Shaping a helical minibinder against a YopX domain protein

How can a pair of helices hold on to a surface where oily side chains, charged groups and bare backbone lie side by side? That was the chemical problem posed by our target, a YopX protein domain-containing protein from Eubacteriales. Burying the nonpolar parts of such a site is favorable, but polar groups that lose their water need new partners. The binding effects we will discuss may be plausible, but they and the structures behind them were computed, not measured.

The target sequence was: MSREIKFRAWDKFRLKMYSVSSLVQDANLFSVGGVGPHIISKDGNLVLLSEIELMQYTGLKDKNGIEIYEGDIYKNCEGLIMTVIWKNNSSGFVFEYKFKRIYQGEIYIDTNYIRLGDTSSKRWGGEVIGNIYENPNLLKEEE

The starting minibinder, 63 residues long, was: NEAKEKRKRDSRKFIALLLKGLEKDIKAYAESKGGSEEYREKLIMYIKLITKAIISHIKIANE

The two are predicted to dock like this:
């Protein structure tokens, strides 16, 4: 059984999100290797890897059938706002969120991580509401 | 402002990199006369895509 492997890319210079058609990391093999590592977008743009932030599809969909990518901003059924990241010491994608904790009268800002569980469930799942590149304001917290 | 000027400078650097790639692909196309038609078609595709990328950076650099 195979899982779908695909990417999207945020272009830091043109400020545009691309669906990736081709990812070329080794431009020397059978390549016209003049530009080095790059992507070709589905809508016909060549963009160097140094110009983009590359994001992988997690293999999971939200409760509305929206594909969940690295860098997505996800809202669970309780309204908790999280981001999708790759975490090396978890060997996988996780939800990341920050929270305030009070200990001995002091406020601390801690980070928590949750495995991507049943994201498609109407009861326990959530929804993609944006991503960290197009919608950074979704992560602002009141101080 | 400084952020806008940095973006313009970086676009000029990318123009230079893309021009080097364009030169190599044009040379490879000329040198592949009589070779694989599939390879030559891929070169034409890249020449067009690199040119489009250069044009977009020229627009950024001249904002």
């Amino acid at each position: 059984m195979s899982r779908e492997i695909k990417f999207r890319a945020w272009d830091k210079f043109r400020l545009k999100m691309y669906s990736v058609s081709s990812l070329v990391q080794d431009a020397n093999l059978f390549s016209v290797g003049g530009v080095g590592p790059h992507i070709i977008s589905k809508d016909g743009n060549l963009v160097l890897l140094s110009e983009i932030e590359l994001m992988q599809y997690t293999g999971l969909k939200d409760k509305n059938g929206i594909e969940i990518y690295e860098g997505d901003i996800y809202k669970n059924c309780e309204g908790l706002i999280m981001t999708v990241i790759w975490k090396n010491n978890s060997s996988g994608f996780v939800f990341e969120y920050k929270f305030k904790r009070i200990y001995q009268g002091e406020i601390y800002i801690d980070t928590n991580y949750i495995r991507l569980g049943d994201t498609s469930s109407k009861r326990w799942g959530g929804e993609v509401i944006g991503n960290i590149y197009e919608n950074p304001n979704l992560l602002k917290e009141e101080e | 402002n400084e952020a806008k000027e940095k973006r313009k400078r970086d676009s000029r650097k990318f123009i230079a990199l893309l021009l080097k790639g364009l030169e190599k692909d044009i040379k490879a196309y000329a040198e592949s006369k009589g070779g694989s038609e599939e390879y030559r078609e891929k070169l034409i595709m890249y020449i067009k895509l690199i040119t489009k990328a250069i044009i977009s950076h020229i627009k950024i650099a001249n904002e």

In the starting model, one end of the binder gathered around the target's F13 and R14, the middle lay across its I40, L46 and L48, and the other end met the loop carrying its V32. Each mutant was made from the best design so far, which I will call the reference, and compared with it. Mutations always refer to the binder.

We begin with Y39I, in helix 2, where the predicted result was a large loss of binding relative to the reference. The tyrosine had rested against the target's V32, and with isoleucine the binder could not be placed reliably. A shorter, branched side chain may have been unable to reach that loop.

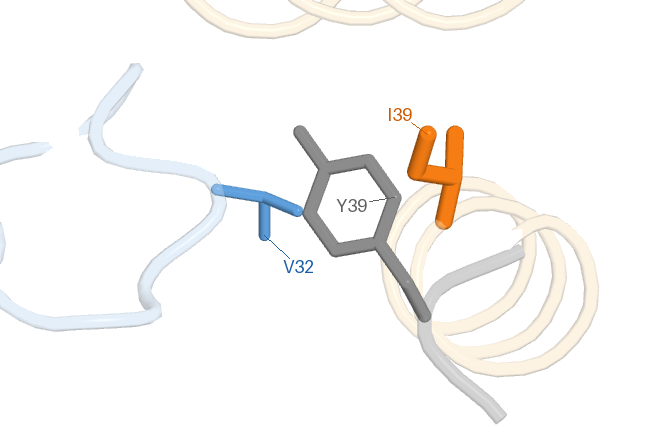
Y39I is overlaid on the reference pose beside target V32, with the old side chain in gray, the new one in orange and target residues in blue. Each close-up shows one of several predicted models, with close polar atoms joined by dashes; the description keeps to bonds found in a majority of the models.

For I60P, near the end of helix 2, the modelled interface was much worse than that of the reference. The isoleucine had covered part of the target's F13, and the mutant had no dependable binding geometry. Proline lacks the backbone hydrogen a helix needs, so it could have disturbed both the helix and the contact.

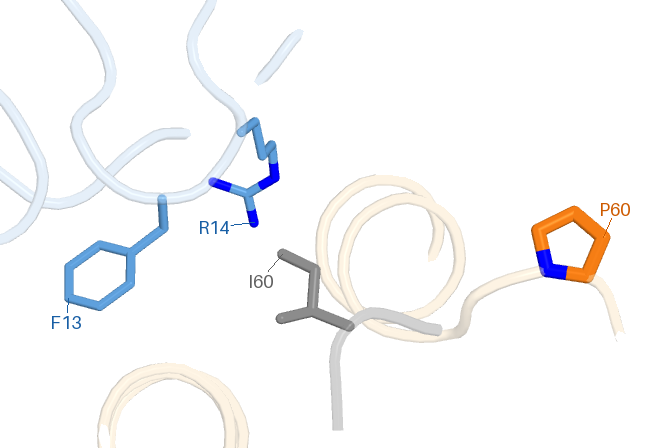
I60P is overlaid on the reference pose near target F13 and R14.

At the same position, I60Q was predicted to hurt binding severely. Again no convincing complex emerged. Glutamine is comfortable in helices, so the two mutants together suggested that the shared problem was losing a nonpolar partner for the target's F13.

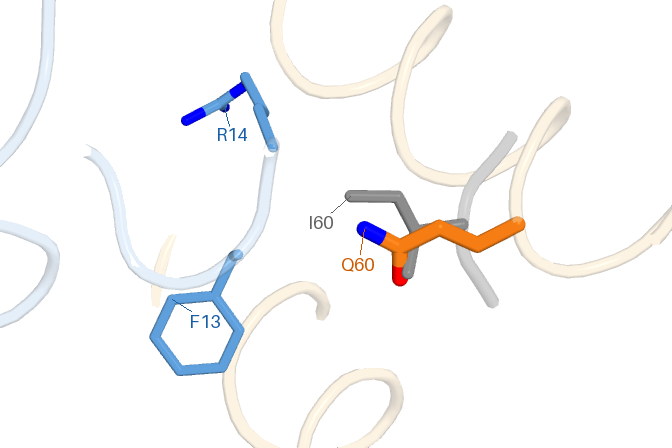
I60Q is overlaid on the reference pose near target F13 and R14.

With Y46L, in helix 2, the computed result was a loss of binding. The tyrosine had touched the target's V32, H38, I40 and L46 and made a hydrogen bond to H38, whereas leucine kept only V32. The ring's reach and its hydroxyl probably both suited this partly polar patch.

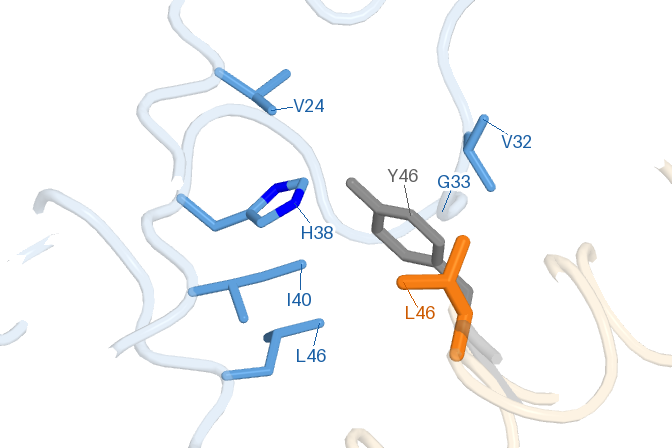
Y46L is shown among target V24, V32, G33, H38, I40 and L46.

The predicted interface of A53M, further along helix 2, was worse than that of the reference. The alanine's backbone had formed a hydrogen bond with the target's R14, while methionine instead lay against the target's L46 and L48, and the binder shifted. Binder Y46 gained contact with target V35 but lost its hydrogen bond to H38, and binder Y39 and L43 left target V32. Making room for methionine apparently cost contacts some distance away.

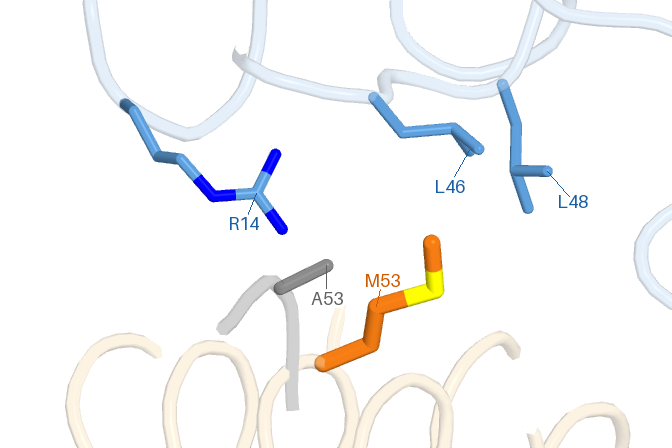
A53M is shown with target R14, L46 and L48.

The L43F mutation, also in helix 2, was predicted to help binding. Phenylalanine met the target's V32 just as leucine had, and binder D25 gained a hydrogen bond to the backbone of target G34. The larger ring may have settled the helices more favorably against this loop. This mutant became the reference, and L43F was carried forward.

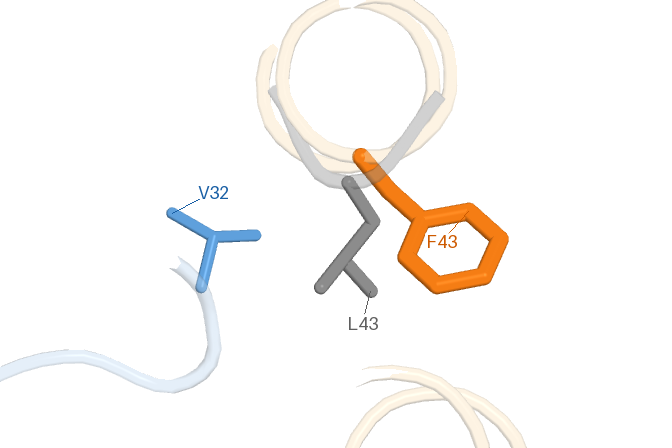
L43F is shown beside target V32.

When binding was computed for L19E, in helix 1, the result was a large loss. The leucine had made no consistent contact with the target, so contacts did not explain why the mutant could not be positioned with confidence. One possibility is that a charge here upset the binder's own packing.

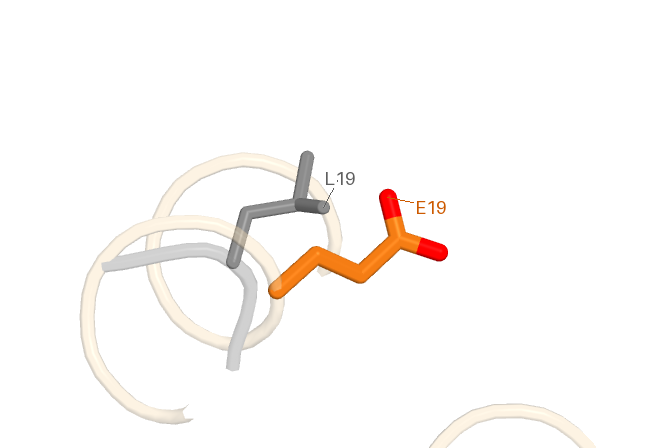
L19E is overlaid on the reference pose, with no target residue near enough to draw.

For A53D, the modelled interface came out far below the reference. Aspartate kept the backbone hydrogen bond to the target's R14 and added a salt bridge with it, but also brought its negative charge close to the target's E51. Binder Y46 again gained target V35 and lost its bond to H38, while binder Y39 and K42 lost contact with target S31 and V32, respectively. Repulsion, extra bulk or both seem to have outweighed the salt bridge.

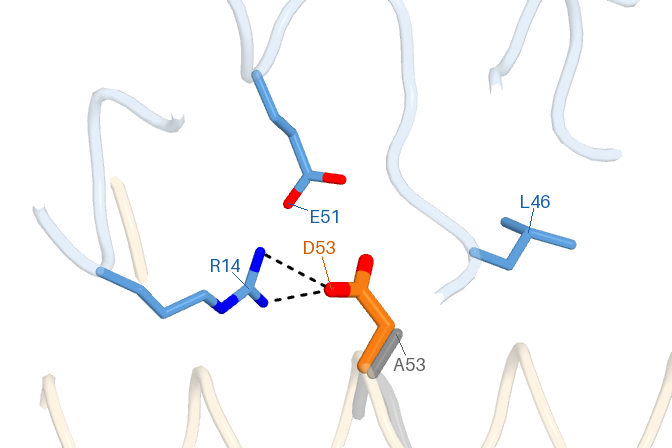
A53D is shown with target R14, L46 and E51.

L49Q, in the middle of helix 2, weakened predicted binding greatly. Leucine had spanned the target's I40, G44 and L46, and glutamine retained only I40. Contacts at the loop also changed: binder D25 moved from target V32 to S31, binder K24 replaced K42 against V32, and binder Y39 lost S31. A polar amide was probably a poor cover for the nonpolar patch that leucine had occupied.

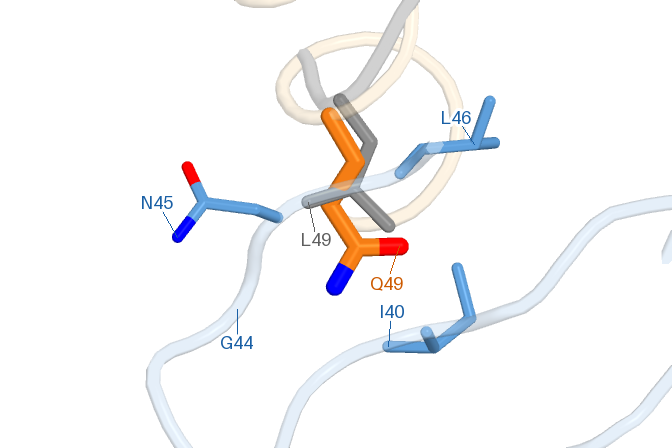
L49Q is shown with target I40, G44, N45 and L46.

Next came D25N, in helix 1, and the prediction was a loss relative to the reference. Aspartate had touched the target's V32 and made hydrogen bonds to the backbone of G33 and G34, whereas asparagine engaged only G33. Binder L17 picked up target V35 and L48, but binder L18, Y39 and K42 each gave up a contact. A carboxylate accepts hydrogen bonds through both oxygens, which may have suited the exposed glycine backbone better.

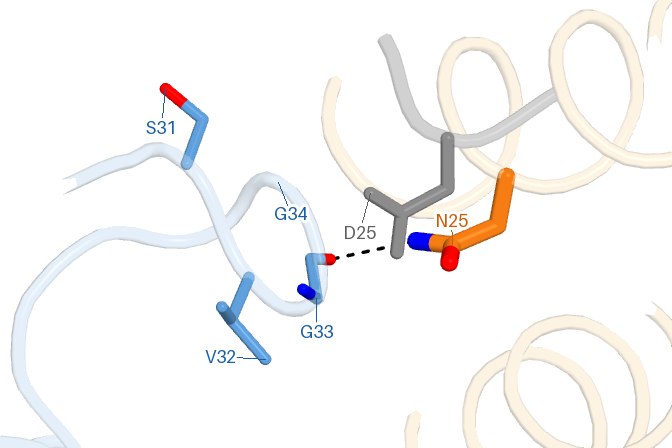
D25N is shown against target S31, V32, G33 and G34.

The computed interface for F14L, in helix 1, was better than that of the reference. Phenylalanine had contacted the target's F13, L48, S50 and E51. Leucine kept just F13 and E51, while binder L49 gained contact with target N45. The smaller side chain perhaps let the surfaces fit more comfortably, even though it touched less. F14L joined L43F in the new reference.

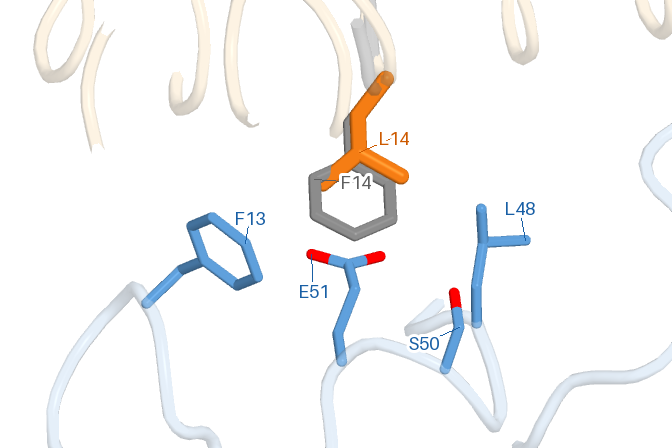
F14L is shown with target F13, L48, S50 and E51.

Changing that residue again, L14I was predicted to be roughly neutral for binding. Isoleucine kept the target's F13 and E51 and recovered L48. Binder S11 and L17 gained contacts with target F13 and L48, while binder L49 and S56 lost packing against target N45 and R14. Either aliphatic shape appeared to fit, and the reference kept leucine.

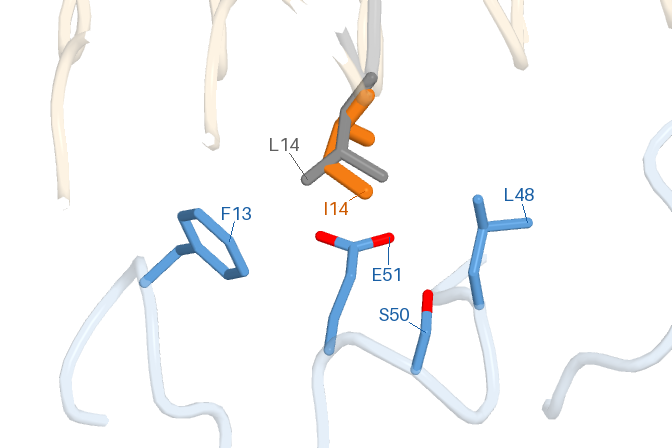
L14I is shown with target F13, L48, S50 and E51.

Y39I was then examined in this background, and the result was a large predicted loss. The tyrosine had by now been touching the target's S31 as well as V32, and without it there was once more no trustworthy placement. Seeing this in two backgrounds strengthened the inference that the ring's reach or shape mattered.

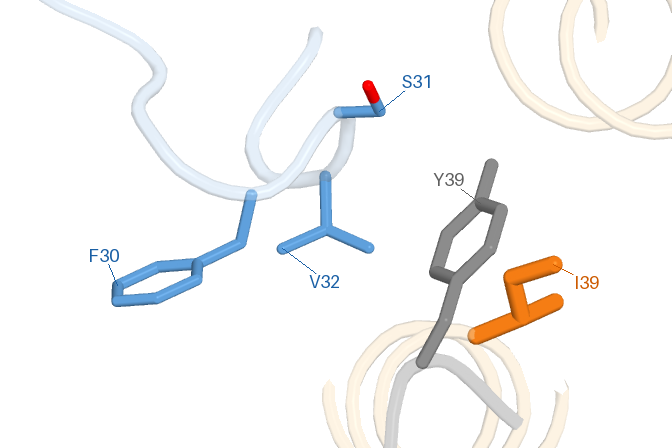
Y39I is overlaid on the reference pose near target F30, S31 and V32.

For R7I, early in helix 1, the predicted interface was far poorer than the reference's. Arginine had lain against the target's F13 and made a hydrogen bond to its backbone, and the mutant's position on the target was left uncertain. Isoleucine offers a nonpolar surface but has neither the length nor a side-chain donor, which plausibly accounted for the loss.

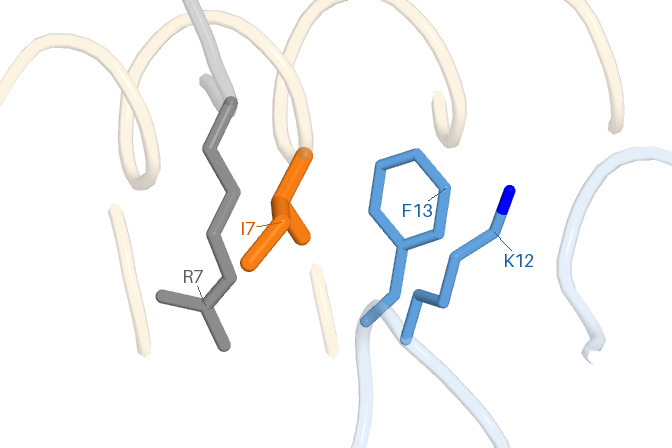
R7I is overlaid on the reference pose near target K12 and F13.

The K52L mutation, in helix 2, hurt modelled binding badly. Lysine had made hydrogen bonds to the target's G44 backbone and to N45, and leucine yielded no well-defined complex. This polar turn probably called for a long hydrogen-bond donor.

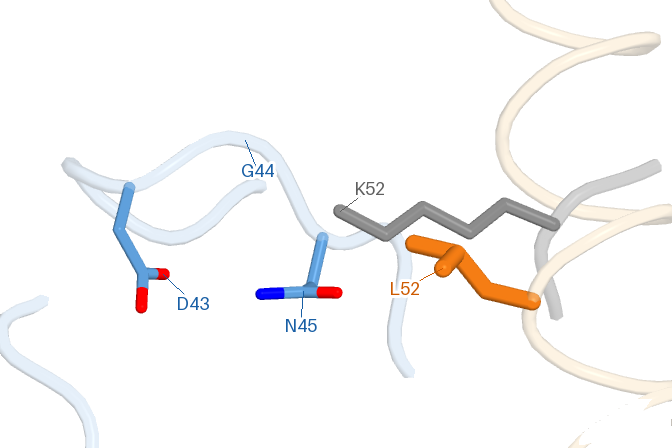
K52L is overlaid on the reference pose near target D43, G44 and N45.

With A53Y, the calculation returned a large loss of binding. Where alanine had allowed a backbone hydrogen bond to the target's R14, tyrosine gave no reliable arrangement to inspect. Nonpolar, acidic and aromatic replacements had now all done worse, and since each was larger than alanine, limited space was the simplest reading.

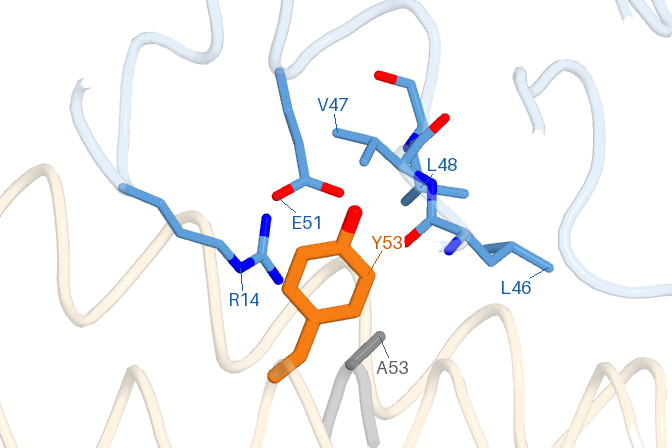
A53Y is overlaid on the reference pose near target R14, L46, V47, L48 and E51.

The modelled interface of K42S, in helix 2, was worse than that of the reference. Lysine had leaned on the target's F30, while serine made no lasting contact. Binder Y46 lost target H38 and I40 and formed a hydrogen bond to the V32 backbone instead, and binder D25 and F43 gained contact with target S31. The long lysine chain may have helped maintain the alignment that kept binder Y46 in place.

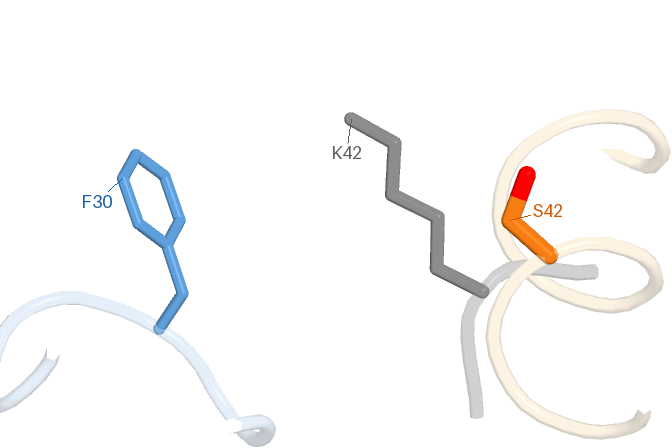
K42S is shown beside target F30.

The best design overall therefore carried F14L/L43F. Its predicted binding was far better than that of the starting design, and its interface was modelled with confidence.

Its sequence was: NEAKEKRKRDSRKLIALLLKGLEKDIKAYAESKGGSEEYREKFIMYIKLITKAIISHIKIANE

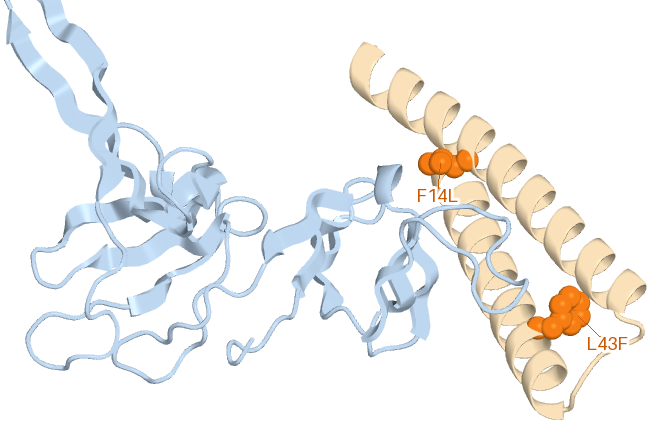
The final complex is shown with the target in pale blue, the binder in pale orange and the F14L/L43F side chains as orange spheres.

So what did this target want from a binder? Around its F13 and R14, the predictions favored a long donor at binder position 7, a medium aliphatic residue at 14, a small alanine at 53 and a nonpolar side chain at 60. Binder D10, S56 and H57 also made contacts there, though they were never varied. Across the target's central strands and turn, the models preferred tyrosine at binder position 46 for packing and hydrogen bonding, leucine at 49 for the nonpolar patch and lysine at 52 for its polar edge.

Along the target's loop from F30 to V35, the predictions favored aspartate at binder position 25, tyrosine at 39 and lysine at 42. They also favored phenylalanine at 43, perhaps indirectly, since it had no consistent target contact in the final model. They argued against enlarging binder A53, shortening the side chains that reached the loop, replacing hydrogen-bond donors with hydrocarbon, and putting polar groups in place of binder L19, L49 or I60.